# Designing a minibinder for Activator of Hsp90 ATPase homolog 1-like protein

Target sequence: MTFTPADHLGAVQRQLTTITREGQELRLLTVTRTYDASPDEVWSALTTAERIERWMMPVTGDLEVGGRFQLEGNAGGEVLGCVPPERLALTWEYGGQVSWVDLSLRPTPDGTLLQLDHSAPVPPEMWEQFGPGAVGIGWELGLMGLAEHLAAPDAERPPRETMPDLTDYMVASSAEWGQVDIDAGADPDTARAAARRTAEAYTAAPEE

Starting binder: MKKNYKDPIEELKKILEKFKKSKNLTKYQYYFYYFVLLYLYLVYKFGYGEDKTKEIKELLKELKKE

Predicted complex (target, then binder):
């Protein structure tokens, strides 16, 4: 079955809260999605370098506790915890910044519920300008690739020309993150303006 | 201090040169590198101003051509 962008948008649940970690206030951004695959199959897709390359990007390194991984051109980090097939805890080190990613898998009657928790410090001015969608959209895109991979794990490398137009997805996802921010206590006008700025930045890209 | 930081922009340049040679960029790789460039554009524009974003804009144009 082929996913549309709207299918992917409707498959994600979004939450936001604030936590304190090591004396630092962090934004905890949570996305969940249920996959039509067993926990072992989802775990294999998340932790096998050859699979990750097919649905996201090349990864090198060591996925054992204490090991370090590197996504090519993206974050690297340390594996802080690994309980197959249900929990993976990582640092997420990109651009000189450190954040934390925690993944958990739980069986459900319809497949496997994946929960991704991203804990990061965010400068207050950047949060005010762009809100949670600036980062949240990126995690959703990873979960989108995973869903398509799990539905067709042996598919050949599709050409980039088959990419759907994700403009409407990014606008809608940013708006959803704005509402999640409001539900978590943000000023509605501030959060909506930030969501619009993020959608504009990601869809009106500097090309044109 | 003495550790070499991997400049995200320099790493993306290497990746784009690799894909120019192979001409084998999958839709997922294209999409993720395009998003990474958009995110870096946002971060650099906010933190460093327009001058720092010029190289990111050029990389976005190159990625679209490939």
């Amino acid at each position: 079955m082929t996913f549309t962008p709207a299918d992917h948008l409707g498959a994600v649940q979004r939450q936001l809260t604030t936590i304190t970690r090591e004396g630092q206030e962090l934004r905890l951004l949570t996305v969940t999605r249920t996959y039509d695959a067993s926990p072992d199959e989802v775990w294999s897709a998340l932790t096998t370098a050859e699979r990750i390359e097919r649905w996201m990007m090349p990864v090198t390194g060591d996925l054992e506790v204490g090991g370090r991984f590197q996504l090519e051109g993206n974050a690297g980090g340390e594996v802080l915890g690994c309980v197959p097939p249900e929990r993976l805890a990582l640092t997420w080190e990109y651009g000189g910044q450190v954040s934390w990613v925690d993944l958990s898998l739980r069986p459900t009657p319809d497949g496997t519920l994946l929960q991704l928790d991203h804990s990061a410090p965010v400068p207050p001015e950047m949060w005010e300008q762009f809100g949670p969608g600036a980062v949240g959209i990126g995690w959703e895109l990873g979960l989108m690739g995973l869903a398509e991979h799990l539905a067709a794990p042996d598919a050949e490398r599709p050409p980039r020309e088959t990419m759907p137009d994700l403009t409407d997805y990014m606008v809608a996802s940013s708006a959803e993150w704005g509402q999640v921010d409001i539900d978590a206590g943000a000023d509605p006008d501030t959060a909506r303006a930030a969501a619009r700025r993020t959608a504009e930045a990601y869809t009106a890209a500097p090309e044109e | 201090m003495k550790k070499n930081y991997k400049d995200p922009i320099e790493e993306l340049k290497k990746i784009l040169e690799k894909f120019k040679k192979s001409k084998n960029l999958t839709k997922y790789q294209y999409y993720f590198y395009y998003f990474v460039l958009l995110y870096l554009y946002l971060v650099y524009k906010f933190g460093y101003g327009e001058d720092k974003t010029k190289e990111i804009k050029e990389l976005l144009k190159e990625l679209k051509k490939e």

No experiment stands behind these structures or binding outcomes; all are computed predictions.

## 1. L12H and K18M

True or false: L12H with K18M is predicted to cost the binder some of its binding.

True, and the loss is large. In the binder's first helix, L12 grazes target G73, while K18 forms a salt bridge with target E72. The mutant cannot be placed reliably on the target. Losing the charge pair could be responsible, as could the more polar histidine. The starting design stays.

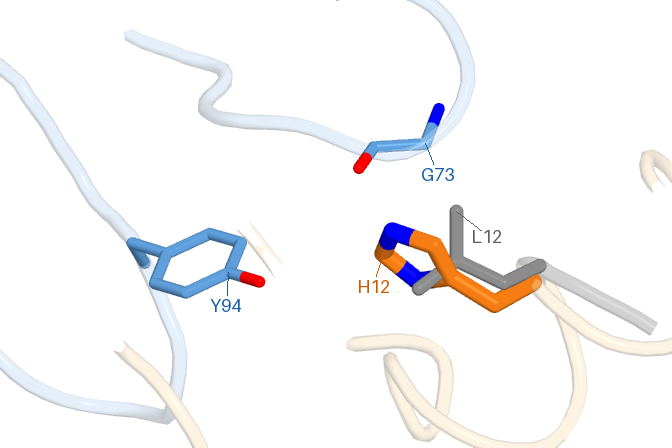
Binder L12H near target G73 and Y94, with the old side chain gray, the new one orange and target residues blue. In every panel, a dashed line is a polar contact in that particular model; the text counts only contacts that most of the models share.

## 2. Y28W

Tighter or looser predicted binding after Y28W?

Tighter. In the binder's second helix, Y28 lies against target W55, G145 and E148 and hydrogen-bonds to E148. Tryptophan gives up that bond but keeps those neighbors and also reaches target L141 and M144. Its larger ring probably fills this mostly nonpolar pocket better. This mutant becomes the best design so far.

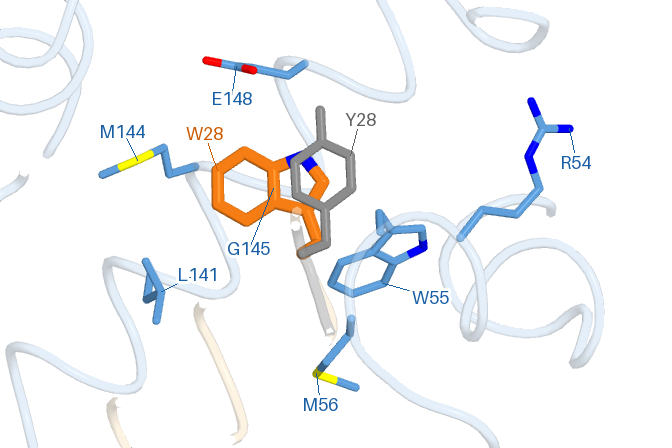
Binder Y28W among target W55, L141, M144, G145 and E148.

## 3. K18R and L42M

Is the K18R, L42M mutant a weaker or stronger partner for the target?

Stronger, the prediction says. Arginine preserves the salt bridge to target E72. In the second helix, M42 keeps leucine's contacts with target F130 and A201 but leaves Y202, which binder Y39 now touches. Flexible methionine may let its neighbors settle better, though neither mutation can be credited alone. Both join Y28W in the best design so far.

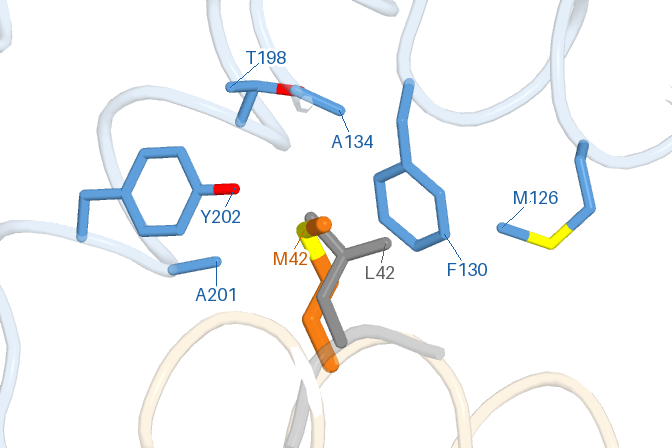
Binder L42M beside target F130, A201 and Y202.

## 4. L60I

True or false: L60I would reduce predicted binding.

False; binding is retained at about the same level. In the binder's third helix, leucine and isoleucine both rest against target P206, so this loop contact seems to accept either nonpolar shape. The mutation is not kept.

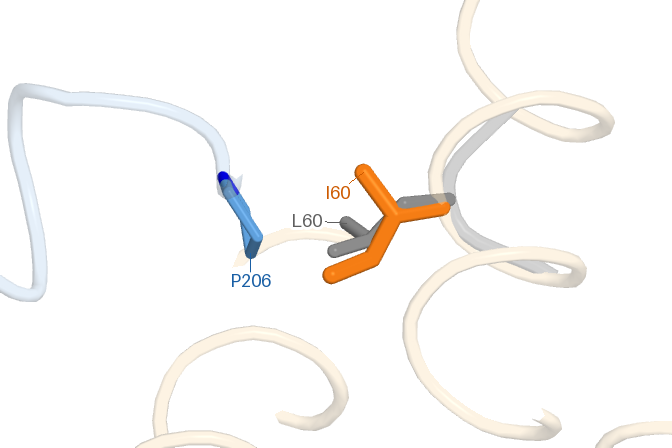
Binder L60I next to target P206.

## 5. K57R

Is binding expected to be tighter or looser after K57R?

Much looser. Both side chains are positive, and both touch target P206 from the third helix, so the local contacts do not explain the drop. Elsewhere, binder Q29 loses its hydrogen bond to the backbone of target E53, and binder Y39 leaves target Y202, perhaps reflecting a shifted fit. K57 stays.

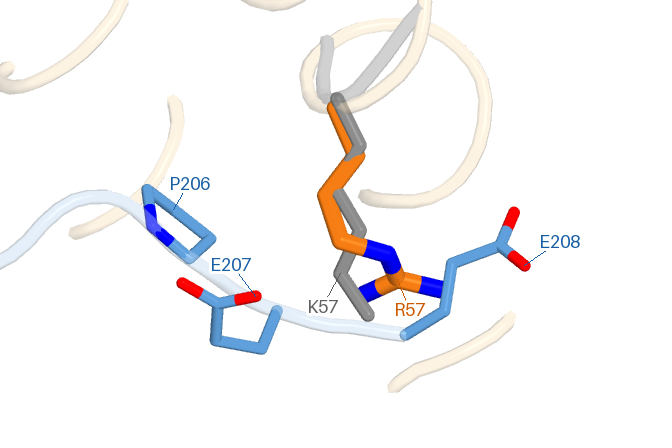
Binder K57R near target P206, E207 and E208.

## 6. F32L

Does F32L make a weaker or stronger partner in the model?

Apparently neither. From the second helix, F32 meets target M56, M57, L141 and G142. The smaller leucine holds only M56 and L141, which suggests that a nonpolar side chain is enough here without a ring. With no clear gain, F32 stays.

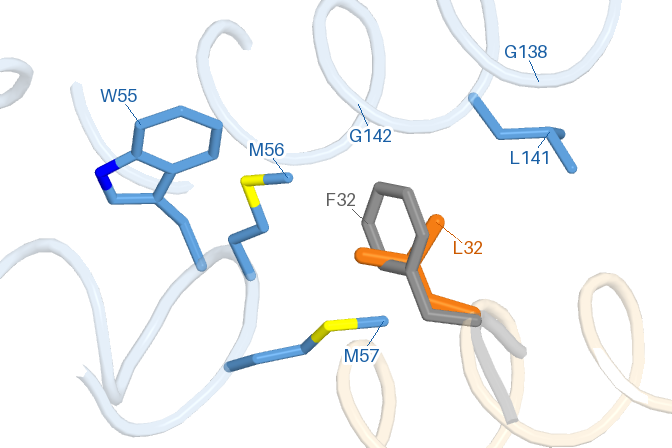
Binder F32L among target M56, M57, L141 and G142.

## 7. F35H and L38V

True or false: F35H with L38V would give up some predicted binding.

True, binding is lost. In the second helix, F35 nestles against target I137, G138, L141 and Y202. Histidine gains a hydrogen bond to Y202 but loses I137. At binder position 38, valine keeps Y202 and trades P206 for A201. A polar ring may suit this greasy patch poorly, although the shorter valine could also contribute. Neither is kept.

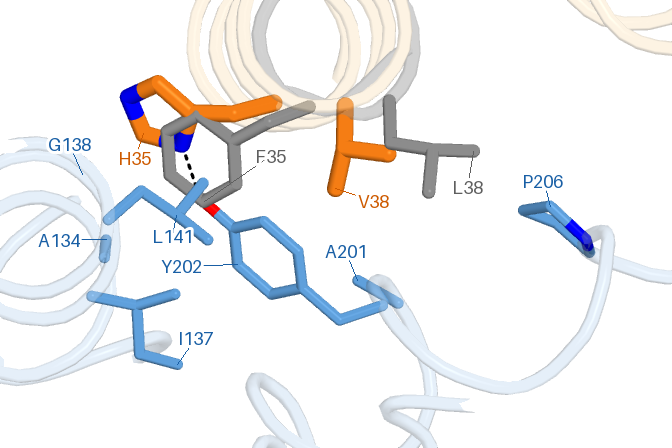
Binder F35H and L38V near target I137, L141, A201, Y202 and P206.

## 8. Q29K

Tighter or looser modelled binding after Q29K?

Far looser. Early in the second helix, Q29 touches target P58 and hydrogen-bonds to the backbone of target E53. Lysine keeps P58 and swaps the hydrogen bond for a salt bridge with E53, but brings its positive charge close to target R157. Repulsion and the lost backbone bond probably outweigh the new charge pair. Q29 stays.

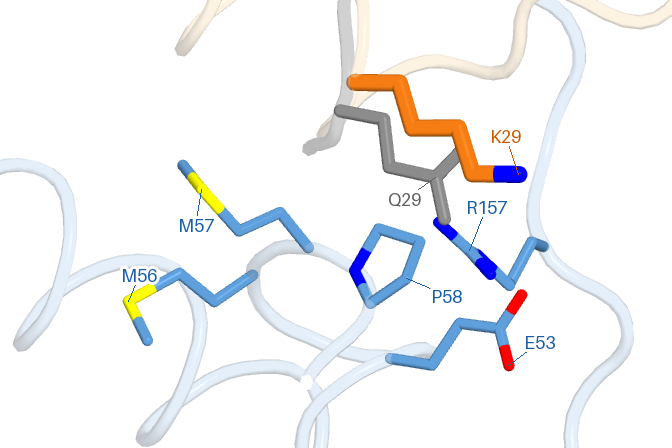
Binder Q29K near target E53, P58 and R157.

## 9. Q29K and Y30F

Is the Q29K, Y30F mutant predicted to be a weaker or stronger partner?

Much weaker, it appears. Binder K29 again pairs with target E53 while sitting near R157. Next door, F30 keeps tyrosine's contacts with target R160 and M163. Since Q29K alone causes a large drop, it is the likely cause here. The pair is dropped.

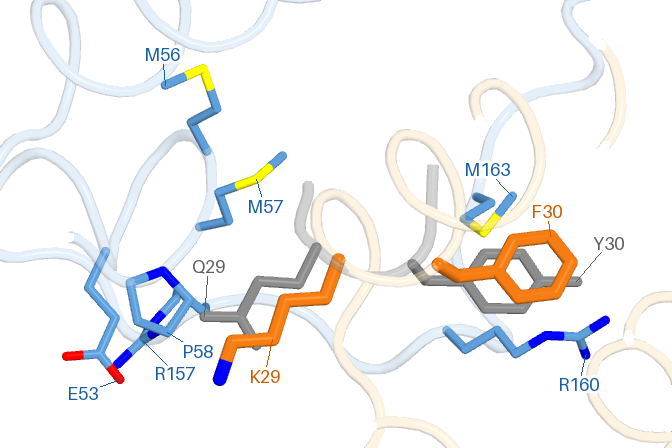
Binder Q29K and Y30F with target E53, P58, R157, R160 and M163.

## 10. Y30F

True or false: Y30F alone would cost the binder some predicted binding.

False; binding is about unchanged. Either ring lies against target R160 and M163, so the tyrosine hydroxyl seems dispensable. This supports blaming Q29K for the previous loss. The best design so far keeps Y30.

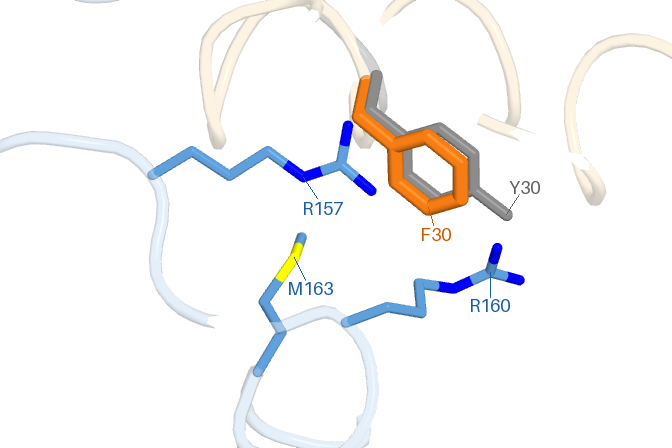
Binder Y30F beside target R160 and M163.

## 11. L25M and L60I

Should we expect tighter or looser binding after L25M with L60I?

Neither, really. In the loop before the second helix, binder L25 makes a backbone hydrogen bond with target R157, whereas M25 only brushes R160. Binder I60 again meets target P206. Since L60I alone changes little, that loop bond seems expendable. Neither mutation is carried forward.

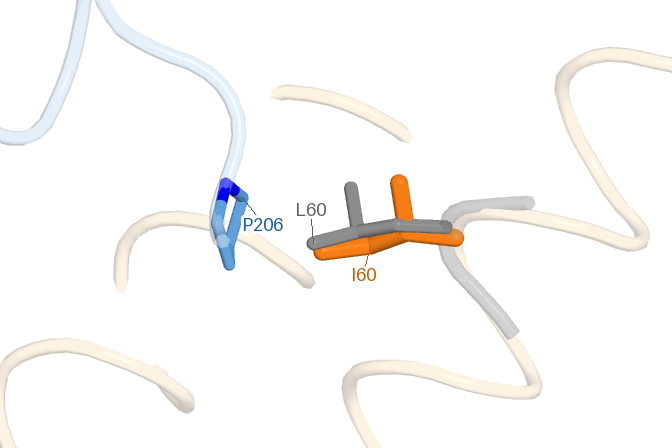
Binder L60I alongside target P206.

## 12. V43I

Is the V43I mutant a weaker or stronger partner for the target?

Neither, by the prediction. Late in the second helix, valine and isoleucine both contact target M126. The extra carbon finds no new partner and seems to add little. V43 stays.

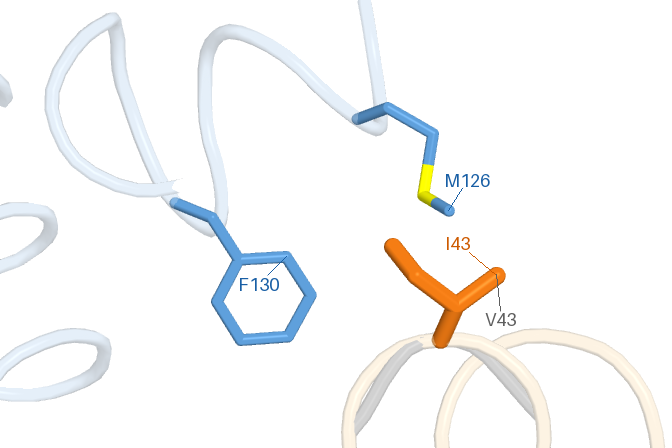
Binder V43I near target M126 and F130.

## 13. L12I and F46M

True or false: L12I with F46M would weaken modelled binding.

True, it weakens. Binder L12 now sits against target G73, which isoleucine scarcely reaches. Near the end of the second helix, M46 keeps phenylalanine's neighbors, target E125, M126, Q129 and F130, but may cover them less well than a flat ring. Binder Y39 also loses target Y202. Either mutation could be responsible, and neither is kept.

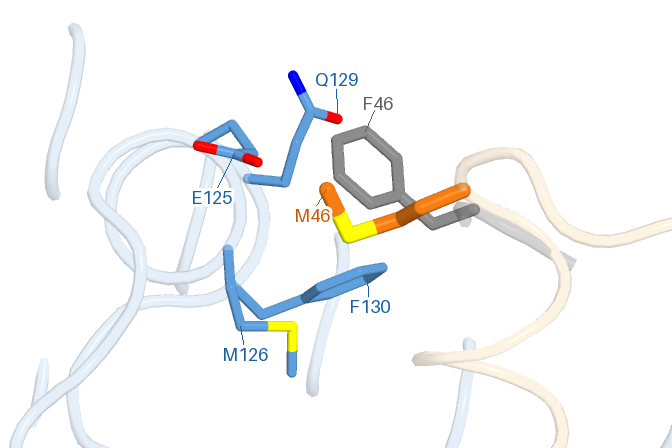
Binder F46M against target E125, M126, Q129 and F130.

## 14. N24Y and V43R

Tighter or looser computed binding after N24Y with V43R?

Looser, by a wide margin. In the binder's loop, N24 makes a backbone hydrogen bond with target R157, which Y24 only skims. Binder R43 still touches target M126 and adds a hydrogen bond to the backbone of G95. Elsewhere, binder Q29 loses target E53 and P58. A long, charged side chain may disturb a site that accepts valine or isoleucine, but N24Y could matter too. Both are dropped.

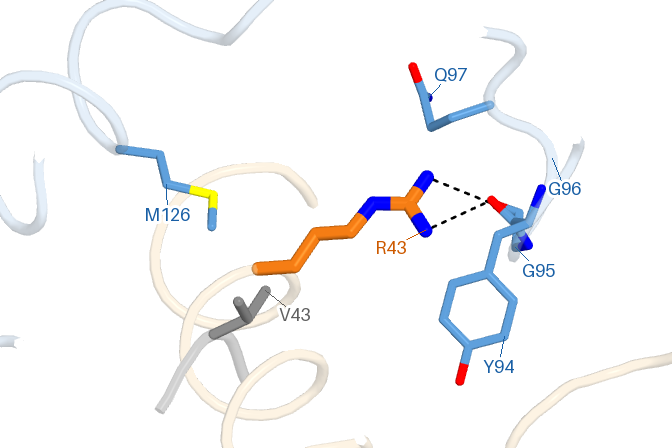
Binder V43R near target Y94, G95 and M126.

## 15. P8R and Y30R

Does P8R with Y30R make a weaker or stronger predicted partner?

Far weaker, it appears. In the first helix, binder P8 rests against target Y94 and G95, while binder Y30 lies along target R160 and M163. The mutant has no dependable modelled placement, so its contacts are unknown. Arginine might spoil proline's compact fit or, at position 30, repel R160. Neither mutation is kept.

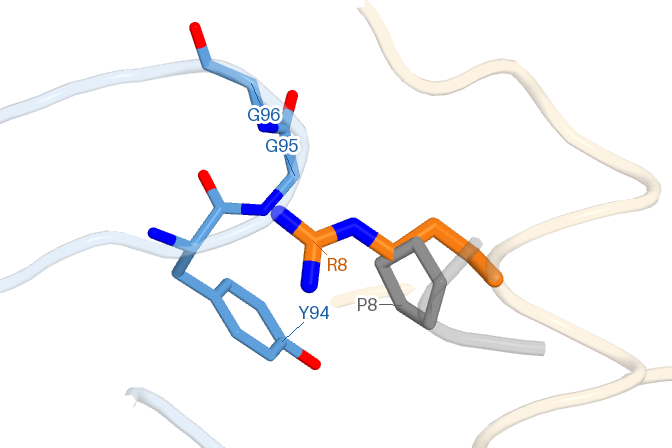
Binder P8R near target Y94, G95 and G96, with the mutant laid onto the earlier design's pose.

## What the target wants

The best design overall is mutant 3, carrying K18R, Y28W and L42M. It is predicted to bind far better than the start, with a confidently modelled interface.

Final binder: MKKNYKDPIEELKKILERFKKSKNLTKWQYYFYYFVLLYLYMVYKFGYGEDKTKEIKELLKELKKE

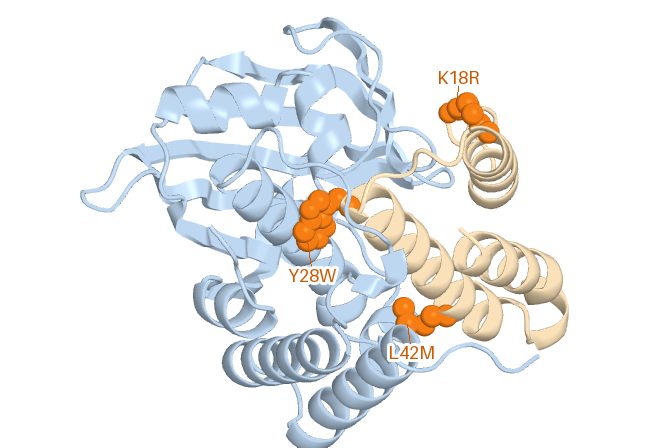
The final complex, with the target pale blue, the binder pale orange and side chains that differ from the start as orange spheres.

The binder's second helix carries most of the interface. The predictions favor tryptophan at position 28, against target W55, L141 and M144, the only gain traced to a single mutation. Position 29 favors neutral glutamine over lysine. Position 30 accepts tyrosine or phenylalanine, 32 phenylalanine or leucine, and 43 valine or isoleucine. Paired mutations suggest, less firmly, keeping F35, L38 and F46 and using methionine at 42.

On the flanking helices, the favored design has P8, L12 and a positive residue at 18 facing target E72. Beside target P206, position 60 takes leucine or isoleucine, while 57 favors lysine over arginine for reasons that remain unclear.

The predictions argue against positive charge at 29, near target R157, and more tentatively against polar or charged replacements at nonpolar contacts. A new hydrogen bond or salt bridge is not enough by itself: mutants that gain one at position 29, 35 or 43 are all predicted to bind more weakly.